# Side-chain preferences of a minibinder against an MBL fold metallo-hydrolase

The binder covers a surface of an MBL fold metallo-hydrolase from a Candidatus Parcubacteria bacterium, made up of an exposed strand and neighbouring loops bearing aromatic and aliphatic side chains. No experiment enters this account: all structures and effects on binding are computed.

Target sequence: MVVQYFGDGYFRIASGEATLLIDPPARARAKGGVRLITKIAPGSFLPVARDEVRFPGEYELEGWEIEGVSLQDGASTVYAARREDITMGIFGALRETHLGEVMEKLGSIDIFVCTLPSGKDASFSVAEKALKALEPPLAIVGAEPREASRIMEKFNSRAEQLEKVTVKRKDLTEGERLLVLTPLAK

Starting binder, 63 residues: SNMRLRLAPEIPFVVYADKVEEGKAEIAEAFAVLGYEVVSYEVEDTGDPATRHVNVRVRRAPD

Folding the sequences together gives this model.
């Protein structure tokens, strides 16, 4: 699988001819791609697009097996997306206080895909606490360059900064790794 | 697109507190596009006076 980050929570995940777009801007599309939306704001339930997933449930589309679950906040959906014997956990903005709920509801995840905490109390110390609590074998974090540098300083023994990641099954057995993606040009 | 779908039977939403009925209608329309109908709504406070939780029960619409 190839994972790229474009800023503002927007990831692209490619597995052969299959593509996921995570929280893409409205105009971003891929041929045979699926748009996974992690946030459901009031007044934003329509239109319902055929290439878009935003509600909790089980989906089979465009070569992906997807399970979406709602968080208790009523405003977030997180996903387990499976293809080629790899299960990707699609988390959106990482929140330490929600990790127990997500892990319980989604079950077994090989790779986590997330961004740093955001909102009015978003600080690096909040992000650091969330990253320390995250214990998967592999996590992919989208971050702006300043935050990426701070992650590299704080987590240098397990962290690697990249512009894109190619993930293979063998990488899932190498212990805890933190792959930091900085934004590519859109 | 070639989609197979099975929605969760209970789904929480947040709506604006001054637009609860409009929010319910929008939710029902979204589910109708997906082939689902709303069975019930349960409206609760969120702790923020500007919003409400709407817990929605859904089922697949009849053929």
């Amino acid at each position: 699988m190839v994972v790229q980050y474009f800023g503002d929570g927007y990831f692209r995940i490619a597995s052969g001819e299959a593509t996921l777009l995570i929280d893409p801007p409205a105009r971003a599309r891929a041929k045979g791609g699926v748009r996974l939306i992690t946030k459901i704001a009031p007044g934003s339930f329509l239109p319902v697009a055929r290439d878009e997933v935003r509600f909790p449930g089980e989906y089979e589309l465009e070569g992906w097996e997807i399970e979406g679950v709602s968080l208790q906040d009523g405003a977030s959906t997180v996903y387990a997306a499976r293809r080629e014997d790899i299960t990707m956990g699609i988390f959106g903005a990482l929140r330490e206080t929600h990790l127990g709920e997500v892990m319980e509801k989604l079950g077994s995840i090989d790779i986590f895909v997330c961004t740093l905490p955001s909102g009015k109390d978003a600080s690096f110390s909040v992000a650091e606490k969330a990253l320390k609590a995250l214990e998967p074998p592999l996590a992919i974090v989208g971050a702006e360059p300043r935050e990426a540098s701070r992650i590299m300083e704080k987590f240098n023994s397990r962290a690697e900064q990249l512009e894109k990641v190619t993930v293979k099954r063998k990488d899932l057995t190498e212990g805890e790794r933190l792959l930091v993606l900085t934004p590519l040009a859109k | 697109s070639n989609m197979r779908l099975r929605l969760a039977p209970e789904i929480p939403f947040v709506v604006y507190a001054d637009k609860v009925e409009e929010g319910k209608a929008e939710i029902a329309e979204a589910f109708a596009v997906l082939g689902y109908e709303v069975v019930s709504y349960e409206v609760e406070d969120t702790g923020d006076p500007a919003t409400r939780h709407v817990n929605v029960r859904v089922r697949r619409a009849p053929d």

The binder's first strand pairs with target E58 and E60, its second runs past target P42 and G74, and its helix covers target F45, L46, V48 and F55. Substitutions are always in the binder. Each mutant is built on and compared with the reference, the best design so far.

## M3→F/V14→A/V33→Y

M3 rests on target Y59 and L61, V14 on target P42 and G74, and V33 on target V48. Computed binding falls steeply. No reliable pose emerges, so the effects of adding two rings and shortening residue 14 cannot be separated.

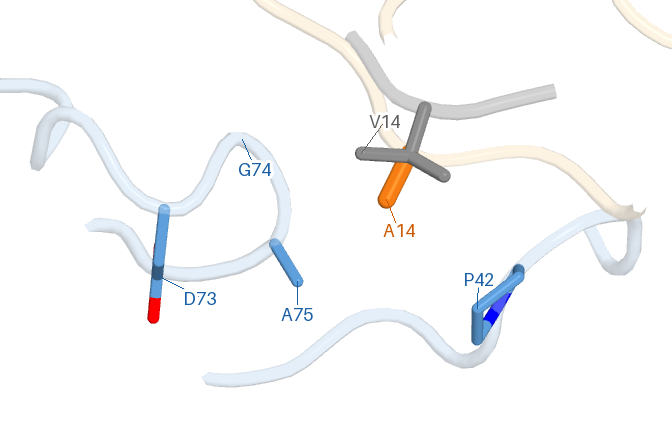
V14→A near target P42, G74 and A75, with the old side chain gray, the new one orange and the target blue. Here and below, any dashes link polar atoms that lie close in one sampled model; the discussion ignores those that don't recur across predictions.

## S1→G/V14→L/E26→Q/H53→K

S1 grazes target R50, and V14 meets target P42 and G74. E26 and H53 hydrogen-bond to the target backbone, at F45/L46 and D73 respectively. The modelled interface improves, and this mutant becomes the reference.

L14 keeps the backbone bond to target G74 and trades P42 for A75, while K53 bonds to the backbone of target Q72. Q26 stays against target F45 and L46 without its hydrogen bonds, and G1 remains peripheral. Leucine's longer reach may help, although no substitution is isolated.

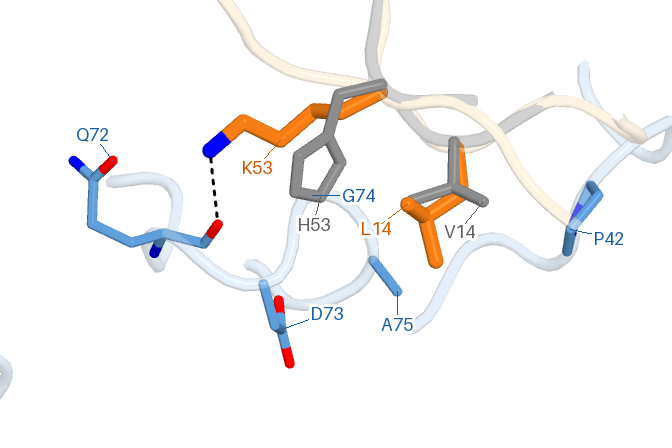
V14→L/H53→K beside target P42 and Q72 to A75.

## L5→N/R6→K/A8→K

L5 lies against target Y59, while R6 and A8 form backbone hydrogen bonds with target E58 and P56. The combination is predicted to impair binding. All three positions lose steady contact, and R4 loses its backbone bond to target E60. Replacing nonpolar groups with polar ones plausibly loosens the paired strand.

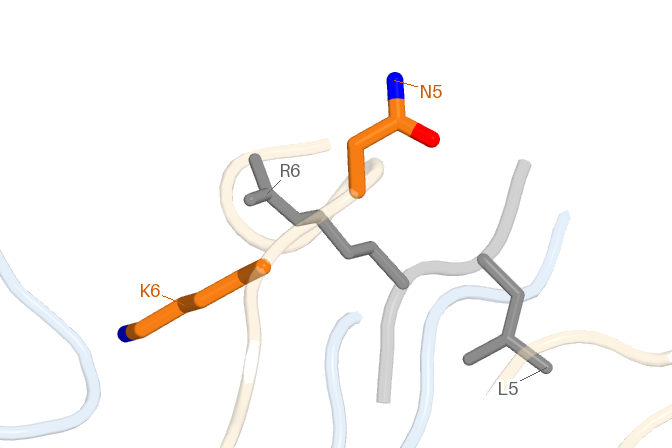
L5→N/R6→K, with the old binder laid onto the new pose and no target residue close enough to draw.

## L7→V/L34→M

L7 only brushes target F55 to Y59, whereas L34 covers target V48 and F55. Computed binding is essentially unchanged, and the reference stays. V7 has no steady contact and M34 retains only F55. R4 moves its backbone bond from target E60 to E58, and R6 gains a salt bridge to E58, perhaps offsetting the losses.

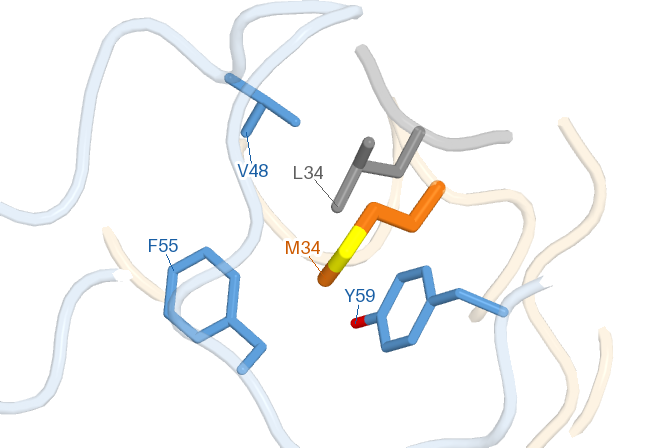
L34→M near target V48, F55 and Y59.

## I11→A/L14→F/I27→T/K53→A

I11 touches target P56, L14 target G74 and A75, and I27 target F45; K53 bonds to target Q72. These substitutions are predicted to destabilize the complex severely. The binder has no dependable placement, possibly because three contacting side chains shrink at once while another grows.

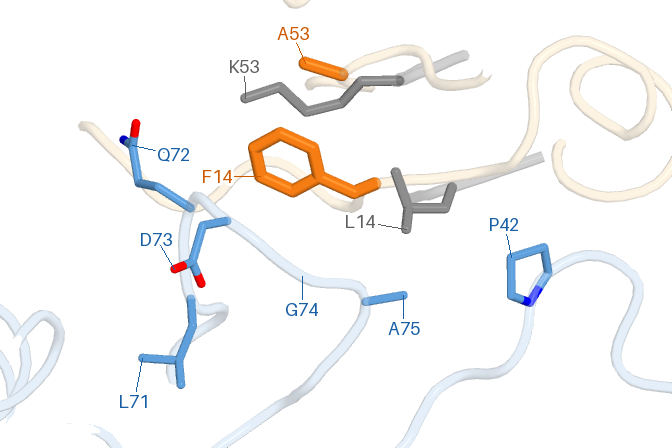
L14→F/K53→A beside target P42 and L71 to A75.

## R4→P/A8→P/Y16→H/I27→A

R4 holds target E60 through a backbone bond and a salt bridge. A8, Y16 and I27 touch target P56, P42 and F45, respectively. The modelled interface deteriorates.

The latter three positions keep their neighbours, but P4 shifts to target Y59, and neither proline retains its backbone bond. Proline lacks an amide hydrogen and restricts the backbone, which probably disturbs strand pairing.

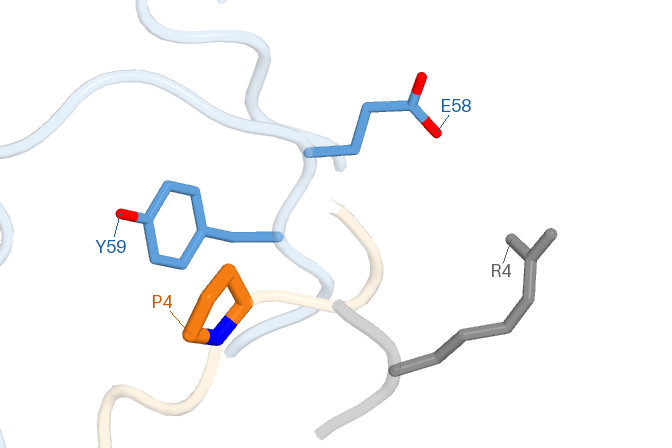
R4→P near target E58 and Y59, with the old binder laid onto the new pose.

## I11→M/V15→T

I11 contacts target P56, and V15 target F45. Computed binding goes down sharply. M11 still reaches P56, but T15 leaves F45 and only skims target P42 and G43. Threonine resembles valine in shape, so its hydroxyl may be unwelcome beside the aromatic ring, though methionine could share the blame.

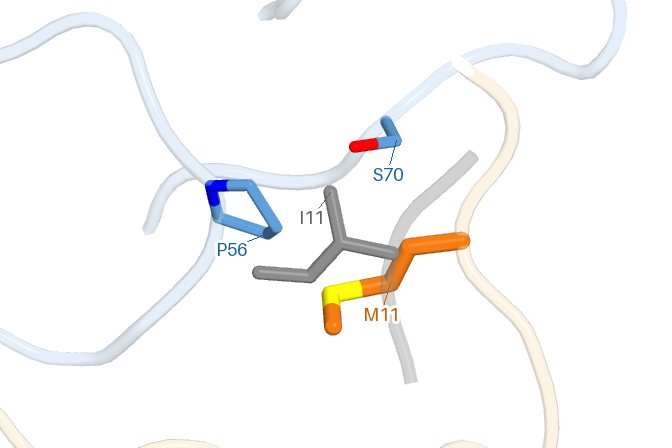
I11→M near target P56 and S70.

## N2→S/T46→S/V58→I

N2 lightly touches target E60 to E62, and binder T46 and V58 have no steady target contact. The set is predicted to improve binding and is carried forward.

The substituted residues gain no contacts. Elsewhere, G1 bonds to target E62, R6 forms a salt bridge with target E58, and L7 settles on target Y59, while A30 leaves target F55. The benefit appears indirect.

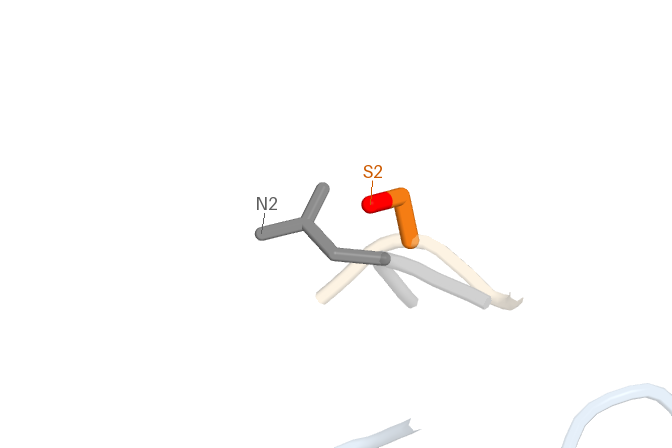
N2→S, with no target residue close enough to draw.

## F13→V/I27→L

F13 spans target F45 and F55, and I27 also meets F45. Computed binding goes up, making this mutant the reference.

V13 and L27 both touch F45. I11 now reaches target F55, and L14 and T51 reach target P42, although the G1 bond and R6 salt bridge disappear. Removing the bulky ring may let its neighbours sit closer, but the contribution of L27 is unresolved.

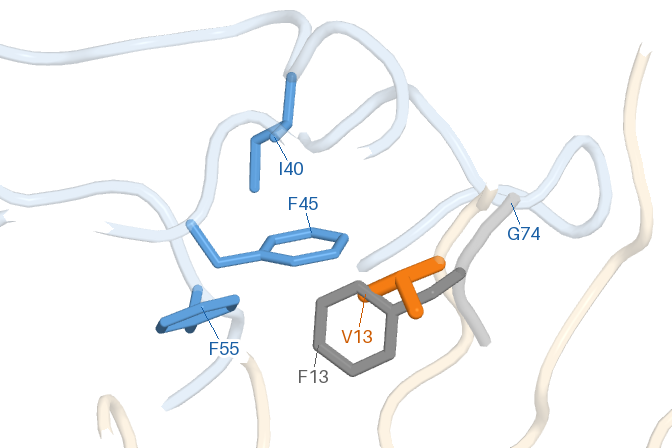
F13→V among target I40, F45, F55 and G74.

## R6→L/L7→M

R6 pairs through its backbone with target E58, and L7 rests on target Y59. The modelled interface deteriorates markedly. L6 touches E58 without the hydrogen bond, and M7 loses steady contact. The backbone bonds of R4 and A8 also vanish, suggesting that the strand as a whole loosens.

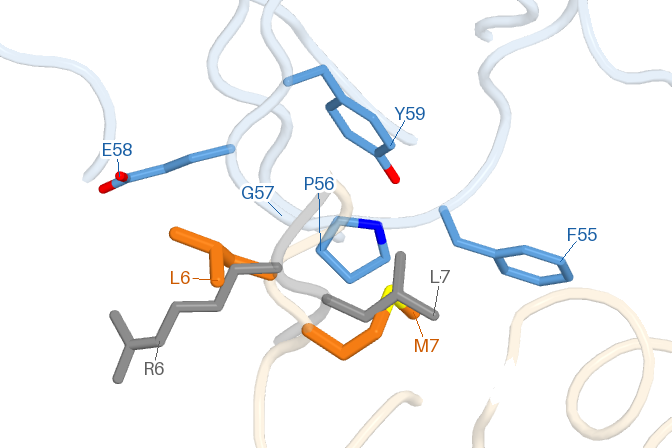
R6→L/L7→M along target F55 to Y59.

## M3→L/F31→L/L34→P

M3 covers target Y59 and L61, F31 meets target F55, and L34 meets target V48 and F55. A large loss of binding is predicted. L3 keeps only L61, L31 keeps F55, and P34 disengages. Proline may distort the helix, consistent with a new backbone bond between A30 and target V48.

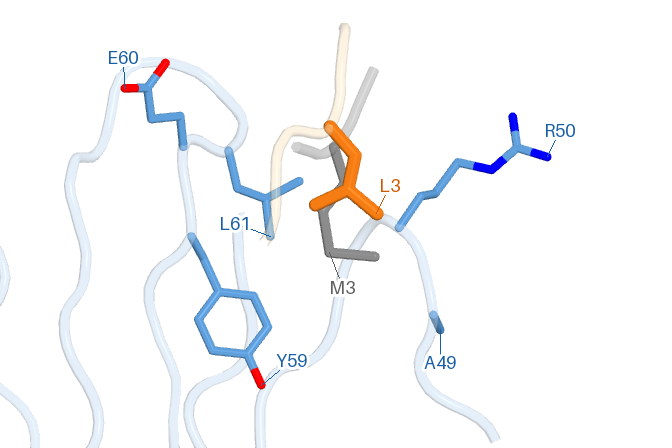
M3→L near target R50, Y59 and L61.

## L27→F/F31→Y/L34→Y

These helix residues face the target's nonpolar patch: L27 at F45, F31 at F55, and L34 at V48 and F55. The mutant is predicted to destabilize the complex greatly.

Those contacts persist, and Y34 adds a bond to the backbone of target E52, while I11 loses target F55. Crowding or partly buried hydroxyls could be responsible, but the contacts alone do not explain so large a decline.

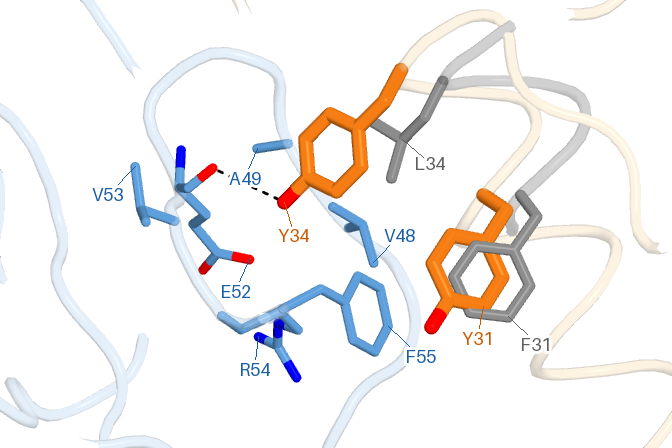
L34→Y/F31→Y near target V48, E52 and F55.

## V13→I/L27→F

V13 and L27 share target F45. Computed binding drops substantially. F27 stays on that ring, but I13 leaves it, and L14, E29 and V33 lose target P42, L46 and V48, respectively. Both mutants carrying F27 fare poorly, hinting at limited room, though neither isolates it.

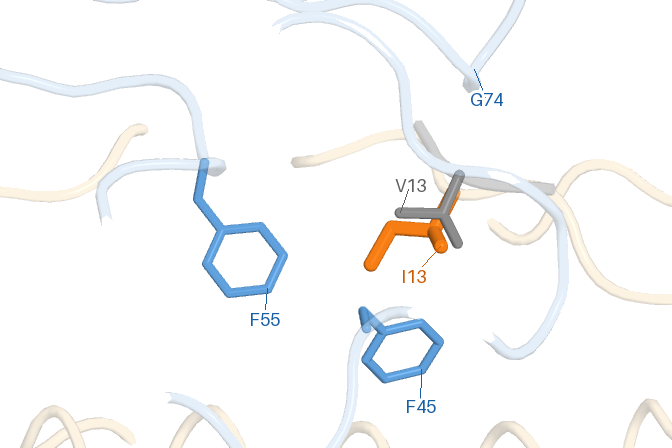
V13→I near target F45, F55 and G74.

## L14→A/L34→N

L14 touches target P42, G74 and A75, and L34 covers target V48 and F55. The pair is predicted to impair binding heavily. A14 keeps only its backbone bond to G74, and N34 scarcely reaches V48. Lost nonpolar contact at two separate sites is the likely cause.

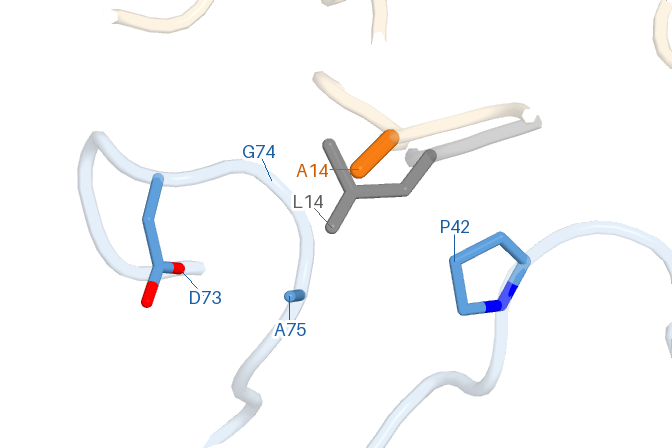
L14→A beside target P42, G74 and A75.

## L7→A/V15→I/V33→P

L7, V15 and V33 lie against target Y59, F45 and V48, respectively. Here the modelled interface deteriorates badly. I15 retains F45, but A7 and P33 lose contact, and the backbone bonds of R4 and A8 break. A loosened strand and a proline-distorted helix may both contribute.

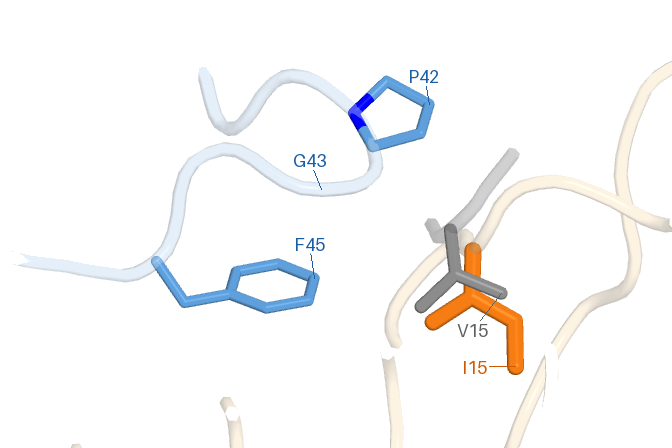
V15→I near target P42, G43 and F45.

## I11→Q/L14→H

I11 touches target F55 and P56, and L14 target P42, G74 and A75. Computed binding holds about level, so the reference is retained. Q11 and H14 give up F55 and P42, and the backbone bond to G74 is lost, but they bond to the backbones of target P56 and D73. These polar contacts may compensate.

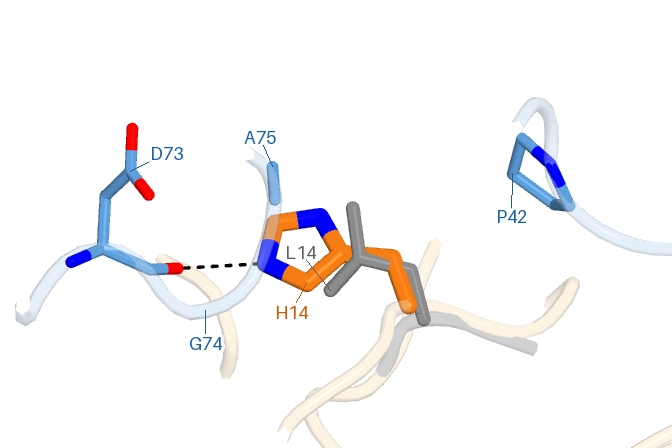
I11→Q/L14→H is shown at L14→H, beside target P42, D73, G74 and A75.

## The resulting design

The best design combines S1→G/V14→L/E26→Q/H53→K, N2→S/T46→S/V58→I and F13→V/I27→L. Its interface is modelled with confidence, and its predicted binding is far better than at the start.

Final binder: GSMRLRLAPEIPVLVYADKVEEGKAQLAEAFAVLGYEVVSYEVEDSGDPATRKVNVRIRRAPD

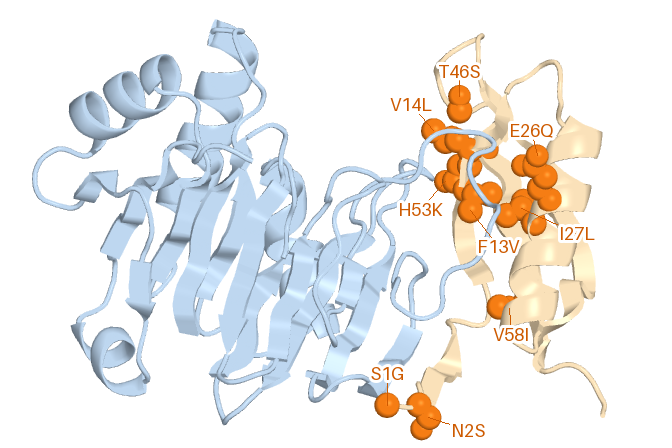
The final complex, with the target pale blue, the binder pale orange and side chains differing from the start as orange spheres.

## What the target asks of a binder

Because substitutions came in groups, preferences at single positions remain inferences. The predictions favor a first strand whose residues 4, 6 and 8 pair with the backbone of target E60, E58 and P56, while M3, L5 and L7 cover target Y59. Prolines, and other changes that undo this pairing without replacing it, are disfavored.

Around target F45, they favor modest aliphatic side chains, namely V13, V15 and L27. Target V48 and F55 suit the nonpolar V33, F31 and L34, with methionine tolerated at 34. Binder positions 11 and 14 accept isoleucine and leucine, or glutamine and histidine bonding to the target backbone, and K53 supplies such a bond at target Q72. The models argue against alanine or phenylalanine at 14, threonine at 15, and proline or added aromatic bulk on the helix face.